Q: Which surface of the target, a CdiI immunity protein domain-containing protein from Burkholderiaceae, does this nanobody cover?

The target sequence is MPVALYIDDNYHYQDTDYRSGPLNFDDLEAALAEARRIVDDFLAEARQPDRGAGELFTQFKMFGPDPWIVLPGDDSPTVPFSAWDYARERCRELCTGPSQ

The starting binder is QVQLQESGGGLVMTGGSLRLSCAVSGRINRVFSMAWFRQAPGKEREFVSGMDLRSGTTYSADSVKDRFTISRDKTKNTVYLQMNSLKPEDTAVYYCAAALFSLLPGELEEDEFNYWGQGTQVTVSS

Folding the sequences together gives this model.
């Protein structure tokens, strides 16, 4: 069974008309890599020299992409991924050192 | 889509107890944290108690930490708020909320939560 990646829009939260996907992957690692890249690309574009981690994460919460992964089988994914958890940590990482 | 439905509210005398329930349905595997908030008349909605569903770690506001306990039943997809030693200042509409991420102590504000129930009234009389 393929691993499917869907992308919701935080600005249009719960509106499936704004959902992208599925993107199908042969394995979970490929889907996770794409999910992380989607969030990372948004954060890089939203980053500004004077924007701290909290402000950057607020931009993600309001306007960012919310990729999520569907696995076959049970109600609890074996490798759960939260784009919001990932983005929160990335904002801290991006904003604790020199901006790039 | 995640839907939340609260129940268990009502009228109780000072010093009494109530247990609120929040039934969770829909795509529950996207829910990583649950919390209870309350809103008294004329006040802003405030955090009461929350739980990280993966670690089981709980958080409570200082005003209730000795009296209220959040818990869950994984088999029923239900989160509870046990409220003991109730006071008139506990009178409020109580809301269940769900988040798509793990709770941290600094992230207990209402704008951190993605899904909300309709609320259940708790009234504590003298």
């Amino acid at each position: 069974m393929p691993v499917a990646l869907y992308i919701d829009d935080n600005y249009h939260y719960q509106d499936t008309d704004y959902r992208s996907g599925p993107l199908n992957f042969d394995d979970l690692e490929a889907a996770l890599a794409e999910a992380r890249r989607i969030v990372d690309d948004f954060l890089a574009e939203a980053r500004q020299p004077d924007r701290g981690a909290g402000e950057l994460f607020t931009q993600f919460k309001m306007f960012g992409p919310d990729p999520w992964i569907v696995l076959p089988g049970d109600d609890s994914p074996t490798v759960p991924f939260s784009a919001w958890d990932y983005a929160r940590e990335r904002c801290r990482e991006l904003c604790t050192g020199p901006s790039q | 889509q995640v839907q939340l439905q609260e129940s268990g509210g009502g009228l109780v005398m000072t010093g009494g107890s109530l247990r609120l329930s929040c039934a969770v349905s829909g795509r529950i595997n996207r829910v990583f944290s649950m919390a209870w908030f309350r809103q008294a008349p004329g006040k802003e909605r405030e955090f009461v108690s929350g739980m990280d569903l993966r670690s089981g770690t709980t958080y409570s506001a200082d005003s209730v930490k000795d009296r209220f306990t959040i818990s869950r039943d994984k088999t029923k997809n239900t989160v509870y708020l046990q409220m003991n030693s109730l006071k008139p200042e506990d009178t409020a509409v109580y809301y269940c909320a769900a988040a798509l991420f793990s709770l941290l102590p600094g992230e207990l504000e209402e704008d951190e939560f993605n899904y909300w129930g309709q609320g259940t009234q708790v009234t504590v009389s003298s």

A: It covers a helical patch bearing the target's Trp84, Asp85 and Arg88, the adjoining loop at Pro80 to Ser82, and strands carrying Asp8, Asp66 and Trp68. The target's Tyr13 and Lys61 also take part. Numbering is sequential along each chain, not by an antibody scheme. All structures and binding effects here are predicted, and none is measured.

Q: With the starting binder as the baseline, does the F101R variant hold onto the target as well?

A: Yes, about as well, by prediction. In CDR3, Phe101 rests against the target's Trp84, Asp85 and Arg88. The arginine variant cannot be placed reliably, so the tolerance goes unexplained. The baseline stays.

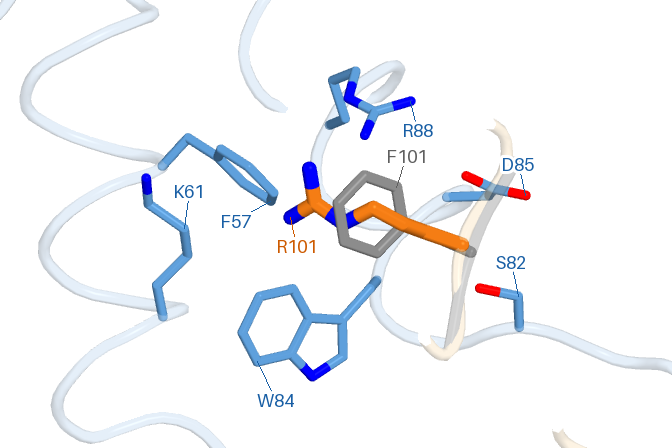
F101R is shown near the target's Trp84, Asp85 and Arg88, with the old side chain gray, the new one orange and target residues blue. Dashes in these pictures mark polar contacts in a single prediction; the discussion ignores those that don't recur across predictions.

Q: Does L100K impair binding?

A: Yes, predicted binding suffers. Leu100 in CDR3 touches the target's Tyr13, and its backbone hydrogen-bonds to Ser82. Lysine's position is uncertain, but a charge may be unwelcome beside that aromatic ring.

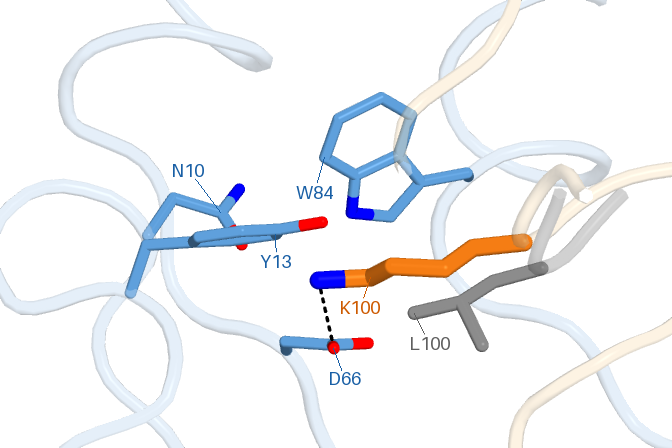
L100K is shown with the target's Tyr13, Asp66 and Trp84.

Q: How does F101Q change binding?

A: It leaves predicted binding about as is. Glutamine keeps the contact with the target's Trp84, loses Asp85 and hydrogen-bonds to Arg88. Elsewhere, the binder's Asp111 pairs with Lys61 while its Tyr115 leaves Gln14. Polar gains may offset lost packing, and the baseline keeps phenylalanine.

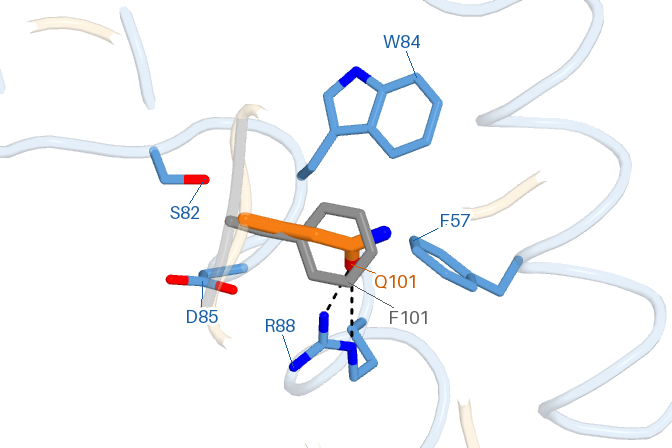
F101Q appears beside the target's Trp84, Asp85 and Arg88.

Q: What do F101L and L104P together do to complex formation?

A: It is predicted to be disfavoured. Both original CDR3 side chains lean on the target's Arg88, and the variant's arrangement is unresolved. Leucine offers less surface than phenylalanine and proline restricts the backbone, but neither replacement can be singled out.

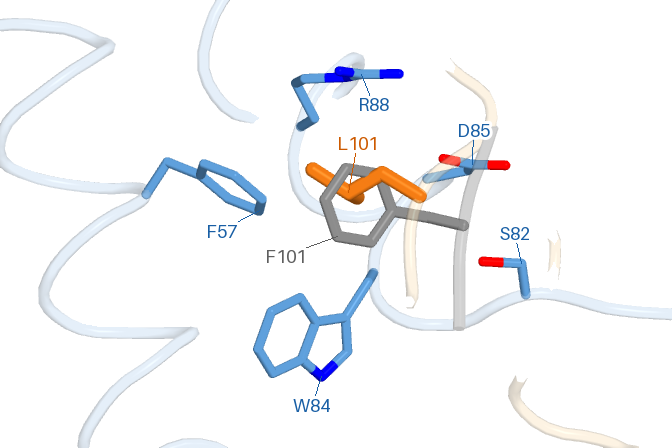
F101L is shown with the target's Trp84, Asp85 and Arg88.

Q: What would you expect from R27F?

A: Expect roughly unchanged binding, so the baseline stands. Arg27 in CDR1 lies against the target's Trp68 but also near the positive Arg19. Phenylalanine removes that like charge and could suit tryptophan, yet no dependable structure shows what it does.

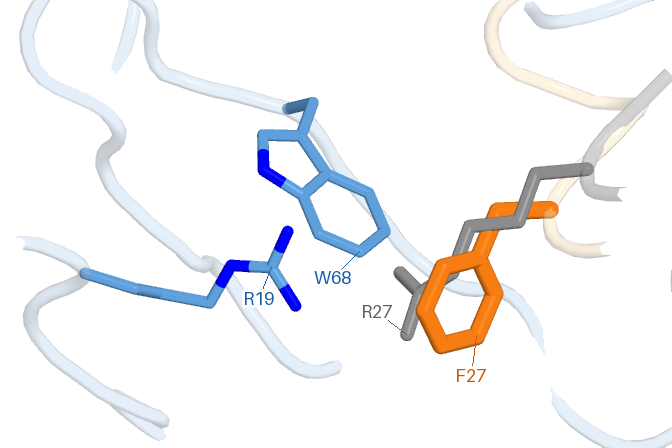
R27F appears near the target's Arg19 and Trp68.

Q: Does the F32L variant hold on as well as the baseline?

A: No, it is predicted to hold on less well. Phe32 in CDR1 spreads across the target's Pro80, Phe81 and Ser82. Leucine's contacts are unknown, but a smaller, branched side chain probably covers this loop less well than a flat ring.

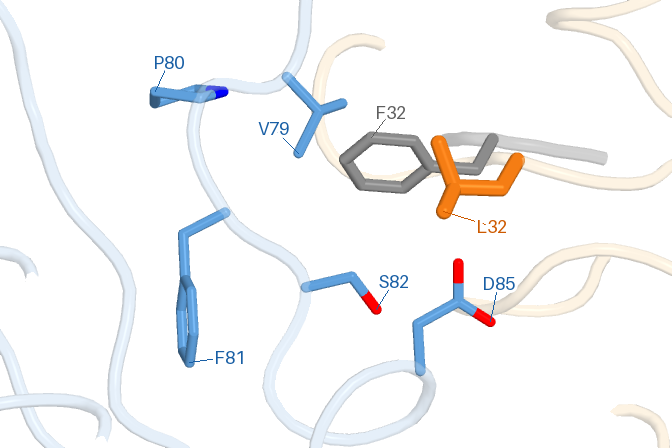
F32L is shown along the target's Pro80, Phe81 and Ser82.

Q: Does S102R impair binding?

A: Yes, in the prediction it does. Ser102 in CDR3 hydrogen-bonds through its backbone to the target's Asp85 and Arg88, and through its hydroxyl to Asp85. The variant has no trustworthy placement; arginine may be too bulky this close to the helix, and could repel Arg88.

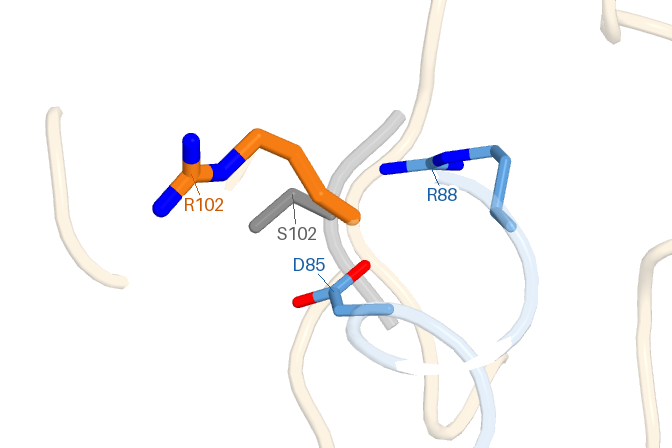
S102R is laid onto the earlier design's pose beside the target's Asp85 and Arg88.

Q: How does combining F101Y with E107R change binding?

A: It erodes predicted binding. Glu107 in CDR3 forms a salt bridge with the target's Arg88, so reversing its charge plausibly turns attraction into repulsion. Tyrosine also adds a hydroxyl to the ring that meets Trp84. The new geometry is uncertain, and either replacement could contribute.

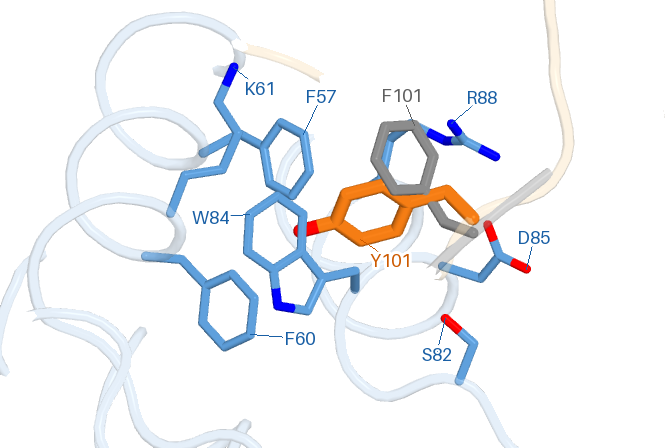
F101Y is laid onto the earlier design's pose near the target's Trp84, Asp85 and Arg88.

Q: What does L100V do to complex formation?

A: It is predicted to be favoured, and this variant becomes the baseline. Valine keeps the backbone hydrogen bond to the target's Ser82 but touches Trp84 instead of Tyr13. The binder's Arg30 now hydrogen-bonds to Tyr13, and its Phe101 reaches Phe57. A compact nonpolar side chain seems to let its neighbours settle closer.

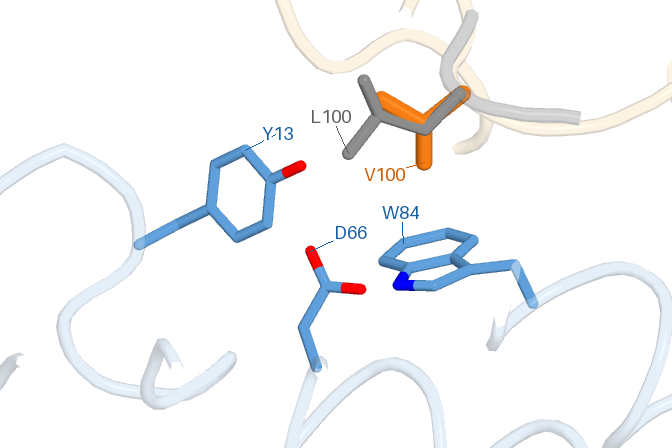
L100V appears among the target's Tyr13, Asp66 and Trp84.

Q: What would you expect from R30P?

A: Expect much weaker binding. Arg30 in CDR1 forms salt bridges with the target's Asp8 and Asp66, hydrogen-bonds to Tyr13 and lies against Trp68. No reliable complex emerges, but proline supplies neither charge nor hydrogen-bond donors, which probably leaves that acidic patch without a partner.

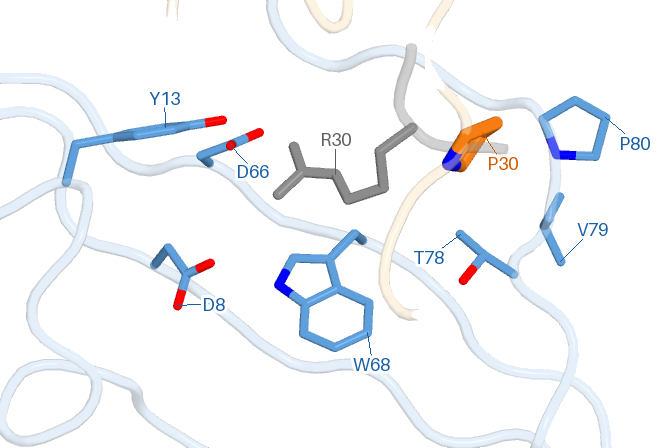
R30P is laid onto the earlier design's pose near the target's Asp8, Tyr13, Asp66 and Trp68.

Q: Does a variant with R54T and V100L hold on as well?

A: No, its predicted hold is weaker. Threonine cannot reproduce the salt bridge from Arg54, in CDR2, to the target's Asp85, and leucine undoes the favourable valine beside Trp84. The variant's contacts are unclear, and this trial cannot divide the cost.

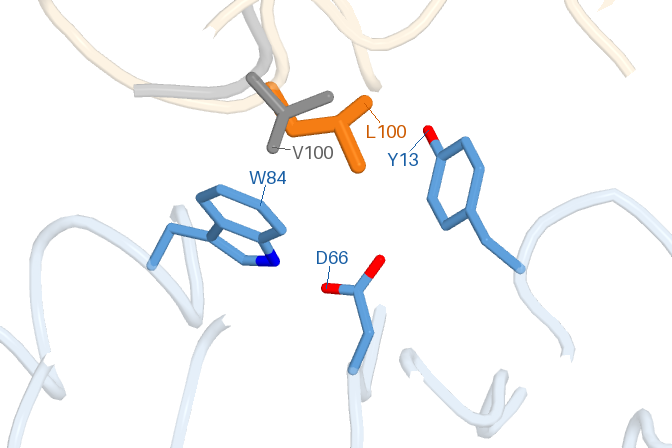
V100L is shown with the target's Tyr13, Asp66 and Trp84.

Q: Does R54T alone impair binding?

A: Yes, predicted binding falls sharply. Threonine is short and neutral, so losing the salt bridge to the target's Asp85 is the likely cause, though no firm structure confirms it. Why the drop is milder with Leu100 present is unexplained.

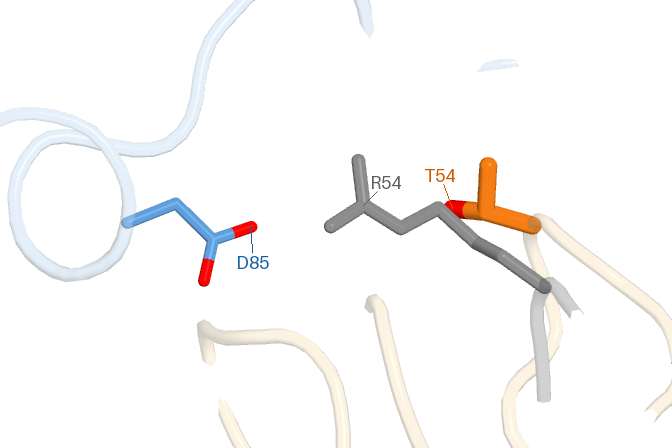
R54T appears beside the target's Asp85.

Q: How do R27E and S102Y together change binding?

A: They erode it in the model. Glu27 keeps the contact with the target's Trp68 and gains a salt bridge to Arg19, but gives up the baseline arginine's hydrogen bonds to Thr78 and the Ser76 backbone. Tyr102 retains the backbone bond to Arg88 but loses the one to Asp85. The binder's Gln1 picks up Gln14 and Thr16, while its Phe101 leaves Phe57. The losses apparently outweigh the gains, with neither replacement isolated.

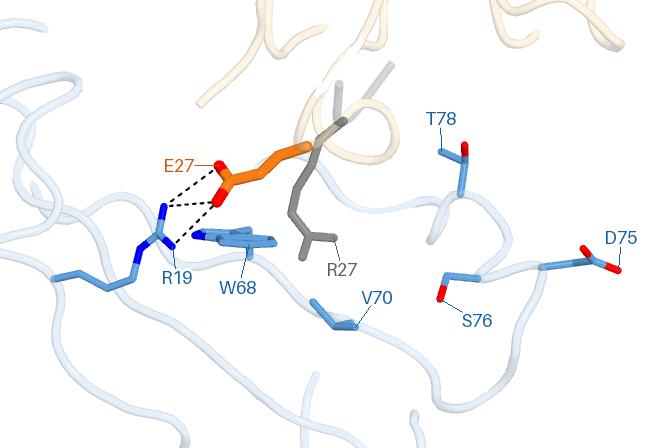
R27E is shown with the target's Arg19, Trp68, Ser76 and Thr78.

Q: What does L103Q do to complex formation?

A: It is predicted to be strongly disfavoured. Leu103 in CDR3 only grazes the target's Arg88, and glutamine cannot be located with confidence, so contacts do not explain the drop. Leucine may help hold the binder's loop in shape.

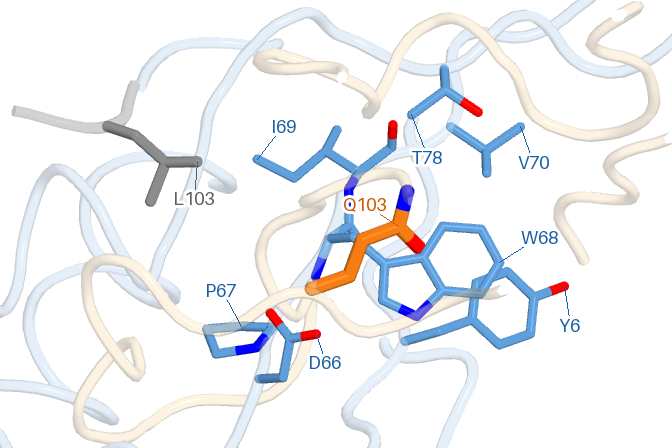
L103Q is laid onto the earlier design's pose, with the target's Asp66, Trp68 and Thr78 drawn.

Q: What would you expect from N114W?

A: Expect far weaker binding. Asn114 in CDR3 sits against the target's Tyr13, and its backbone hydrogen-bonds to Gln14. Tryptophan's placement is doubtful, but its large ring may not fit there.

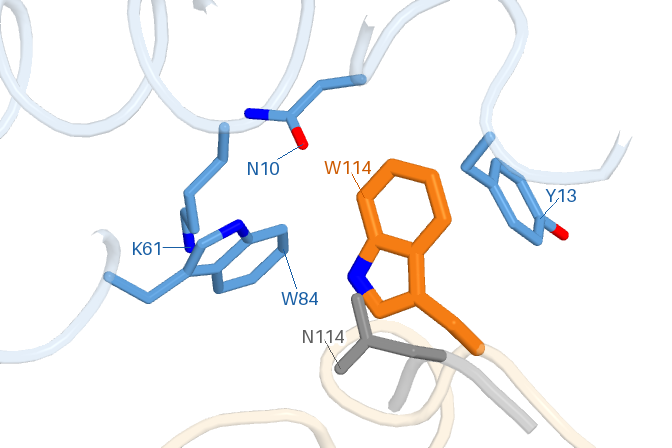
N114W appears near the target's Tyr13, Lys61 and Trp84.

Q: Does the E112D variant hold on as well as the baseline?

A: Yes, and it is predicted to hold even better, so it becomes the baseline. Glutamate and aspartate at this CDR3 position both form a salt bridge with the target's Lys61. The contacts therefore do not explain the gain, though a shorter side chain may lose less freedom on pairing.

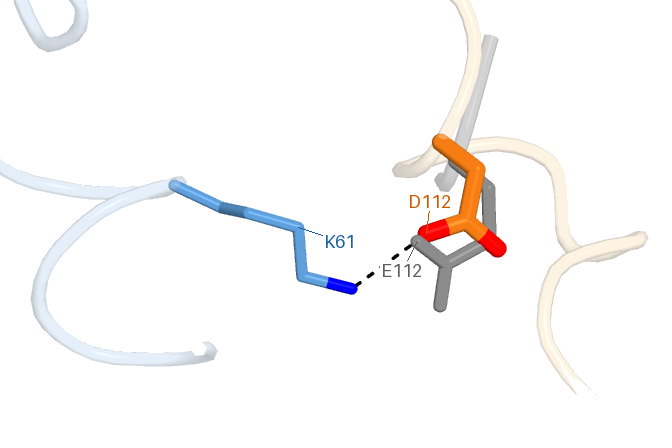
E112D is shown beside the target's Lys61.

Q: Do V100L and F101I together impair binding?

A: Yes, modelled binding is weaker. Both positions keep their target partners, including Trp84, but other contacts shift. The binder's Arg30 loses its hydrogen bond to Tyr13 and approaches the positive Arg19, its Glu107 trades Arg88 for Arg92, and its Glu109 pairs with Lys61. Altered side-chain shapes may disturb the neighbours, though neither replacement can take sole blame.

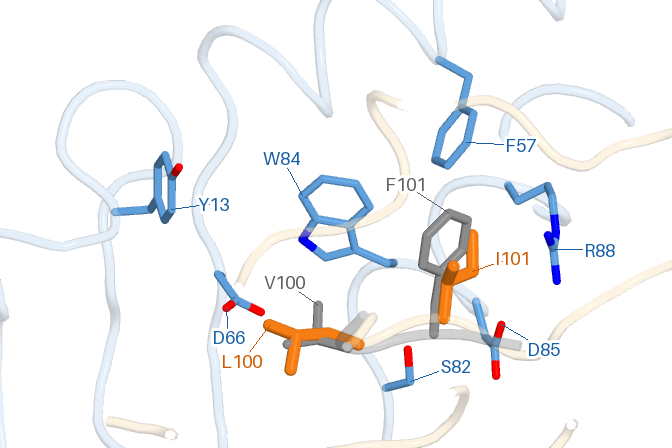
V100L and F101I appear with the target's Tyr13, Phe57, Trp84 and Arg88.

Q: How do N29K and R30P together change binding?

A: They boost predicted binding, making this the baseline. Asn29 in CDR1 only brushes the target's Pro77, whereas Lys29 forms salt bridges with Asp8 and Asp66, hydrogen-bonds to Tyr13 and touches Trp68, despite nearing Arg19. Pro30 rests on Thr78, and the binder's Ile28 takes over from Arg27 against Trp68. Lysine appears to inherit Arg30's role, which would explain why proline is costly alone but acceptable here. N29K is not tested alone, so the gain belongs to the pair.

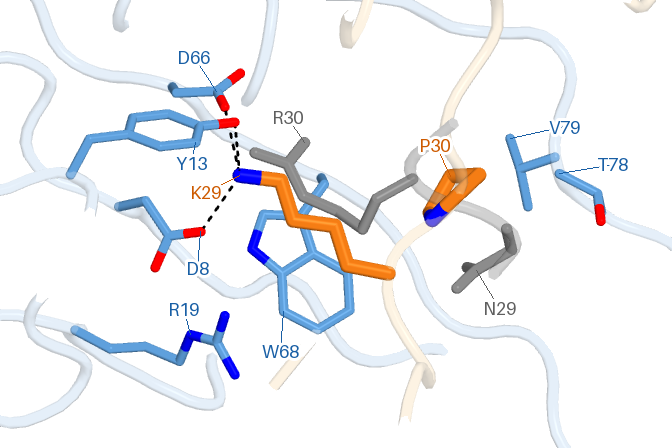
N29K and R30P are shown near the target's Asp8, Tyr13, Asp66, Trp68 and Thr78, with the old binder laid onto the new pose.

Q: Which design is best overall?

A: The one carrying N29K, R30P, L100V and E112D. It is predicted to bind far better than the starting binder, with moderate confidence in its interface.

Its sequence is QVQLQESGGGLVMTGGSLRLSCAVSGRIKPVFSMAWFRQAPGKEREFVSGMDLRSGTTYSADSVKDRFTISRDKTKNTVYLQMNSLKPEDTAVYYCAAAVFSLLPGELEEDDFNYWGQGTQVTVSS

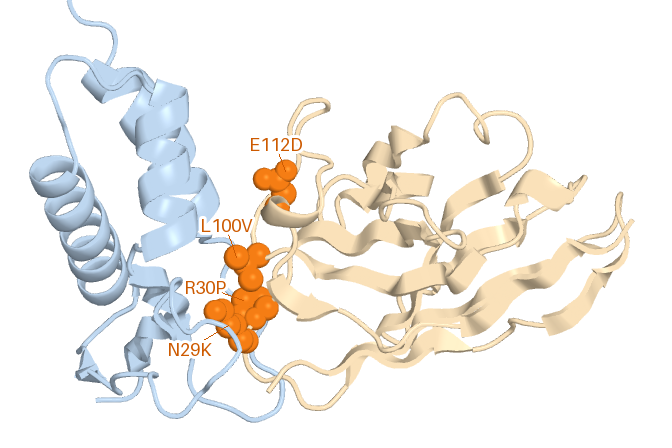
The whole final complex is shown with the target pale blue, the binder pale orange and side chains that differ from the start as orange spheres.

Q: What does this target want from a binder?

A: The predictions favour positive side chains facing its acidic sites: lysine at binder position 29, alongside Pro30, or arginine at 30 for the target's Asp8 and Asp66, and arginine at 54 for Asp85. The target's Lys61 suits an acid at 112, preferably aspartate. Its Arg88 pairs with the binder's Glu107, although that residue is never tested alone.

Between these charges, shape appears to matter. The predictions favour phenylalanine at binder position 32 over the target's Pro80 loop, compact valine at 100 against Trp84, modestly sized serine at 102 and asparagine at 114, and leucine at 103. Positions 27 and 101 tolerate the single replacements tried, without gain.

They argue against lysine at 100, glutamine at 103, bulk at 102 or 114, a smaller side chain at 32, and removing a positive partner of the target's aspartates unless a neighbour takes its place.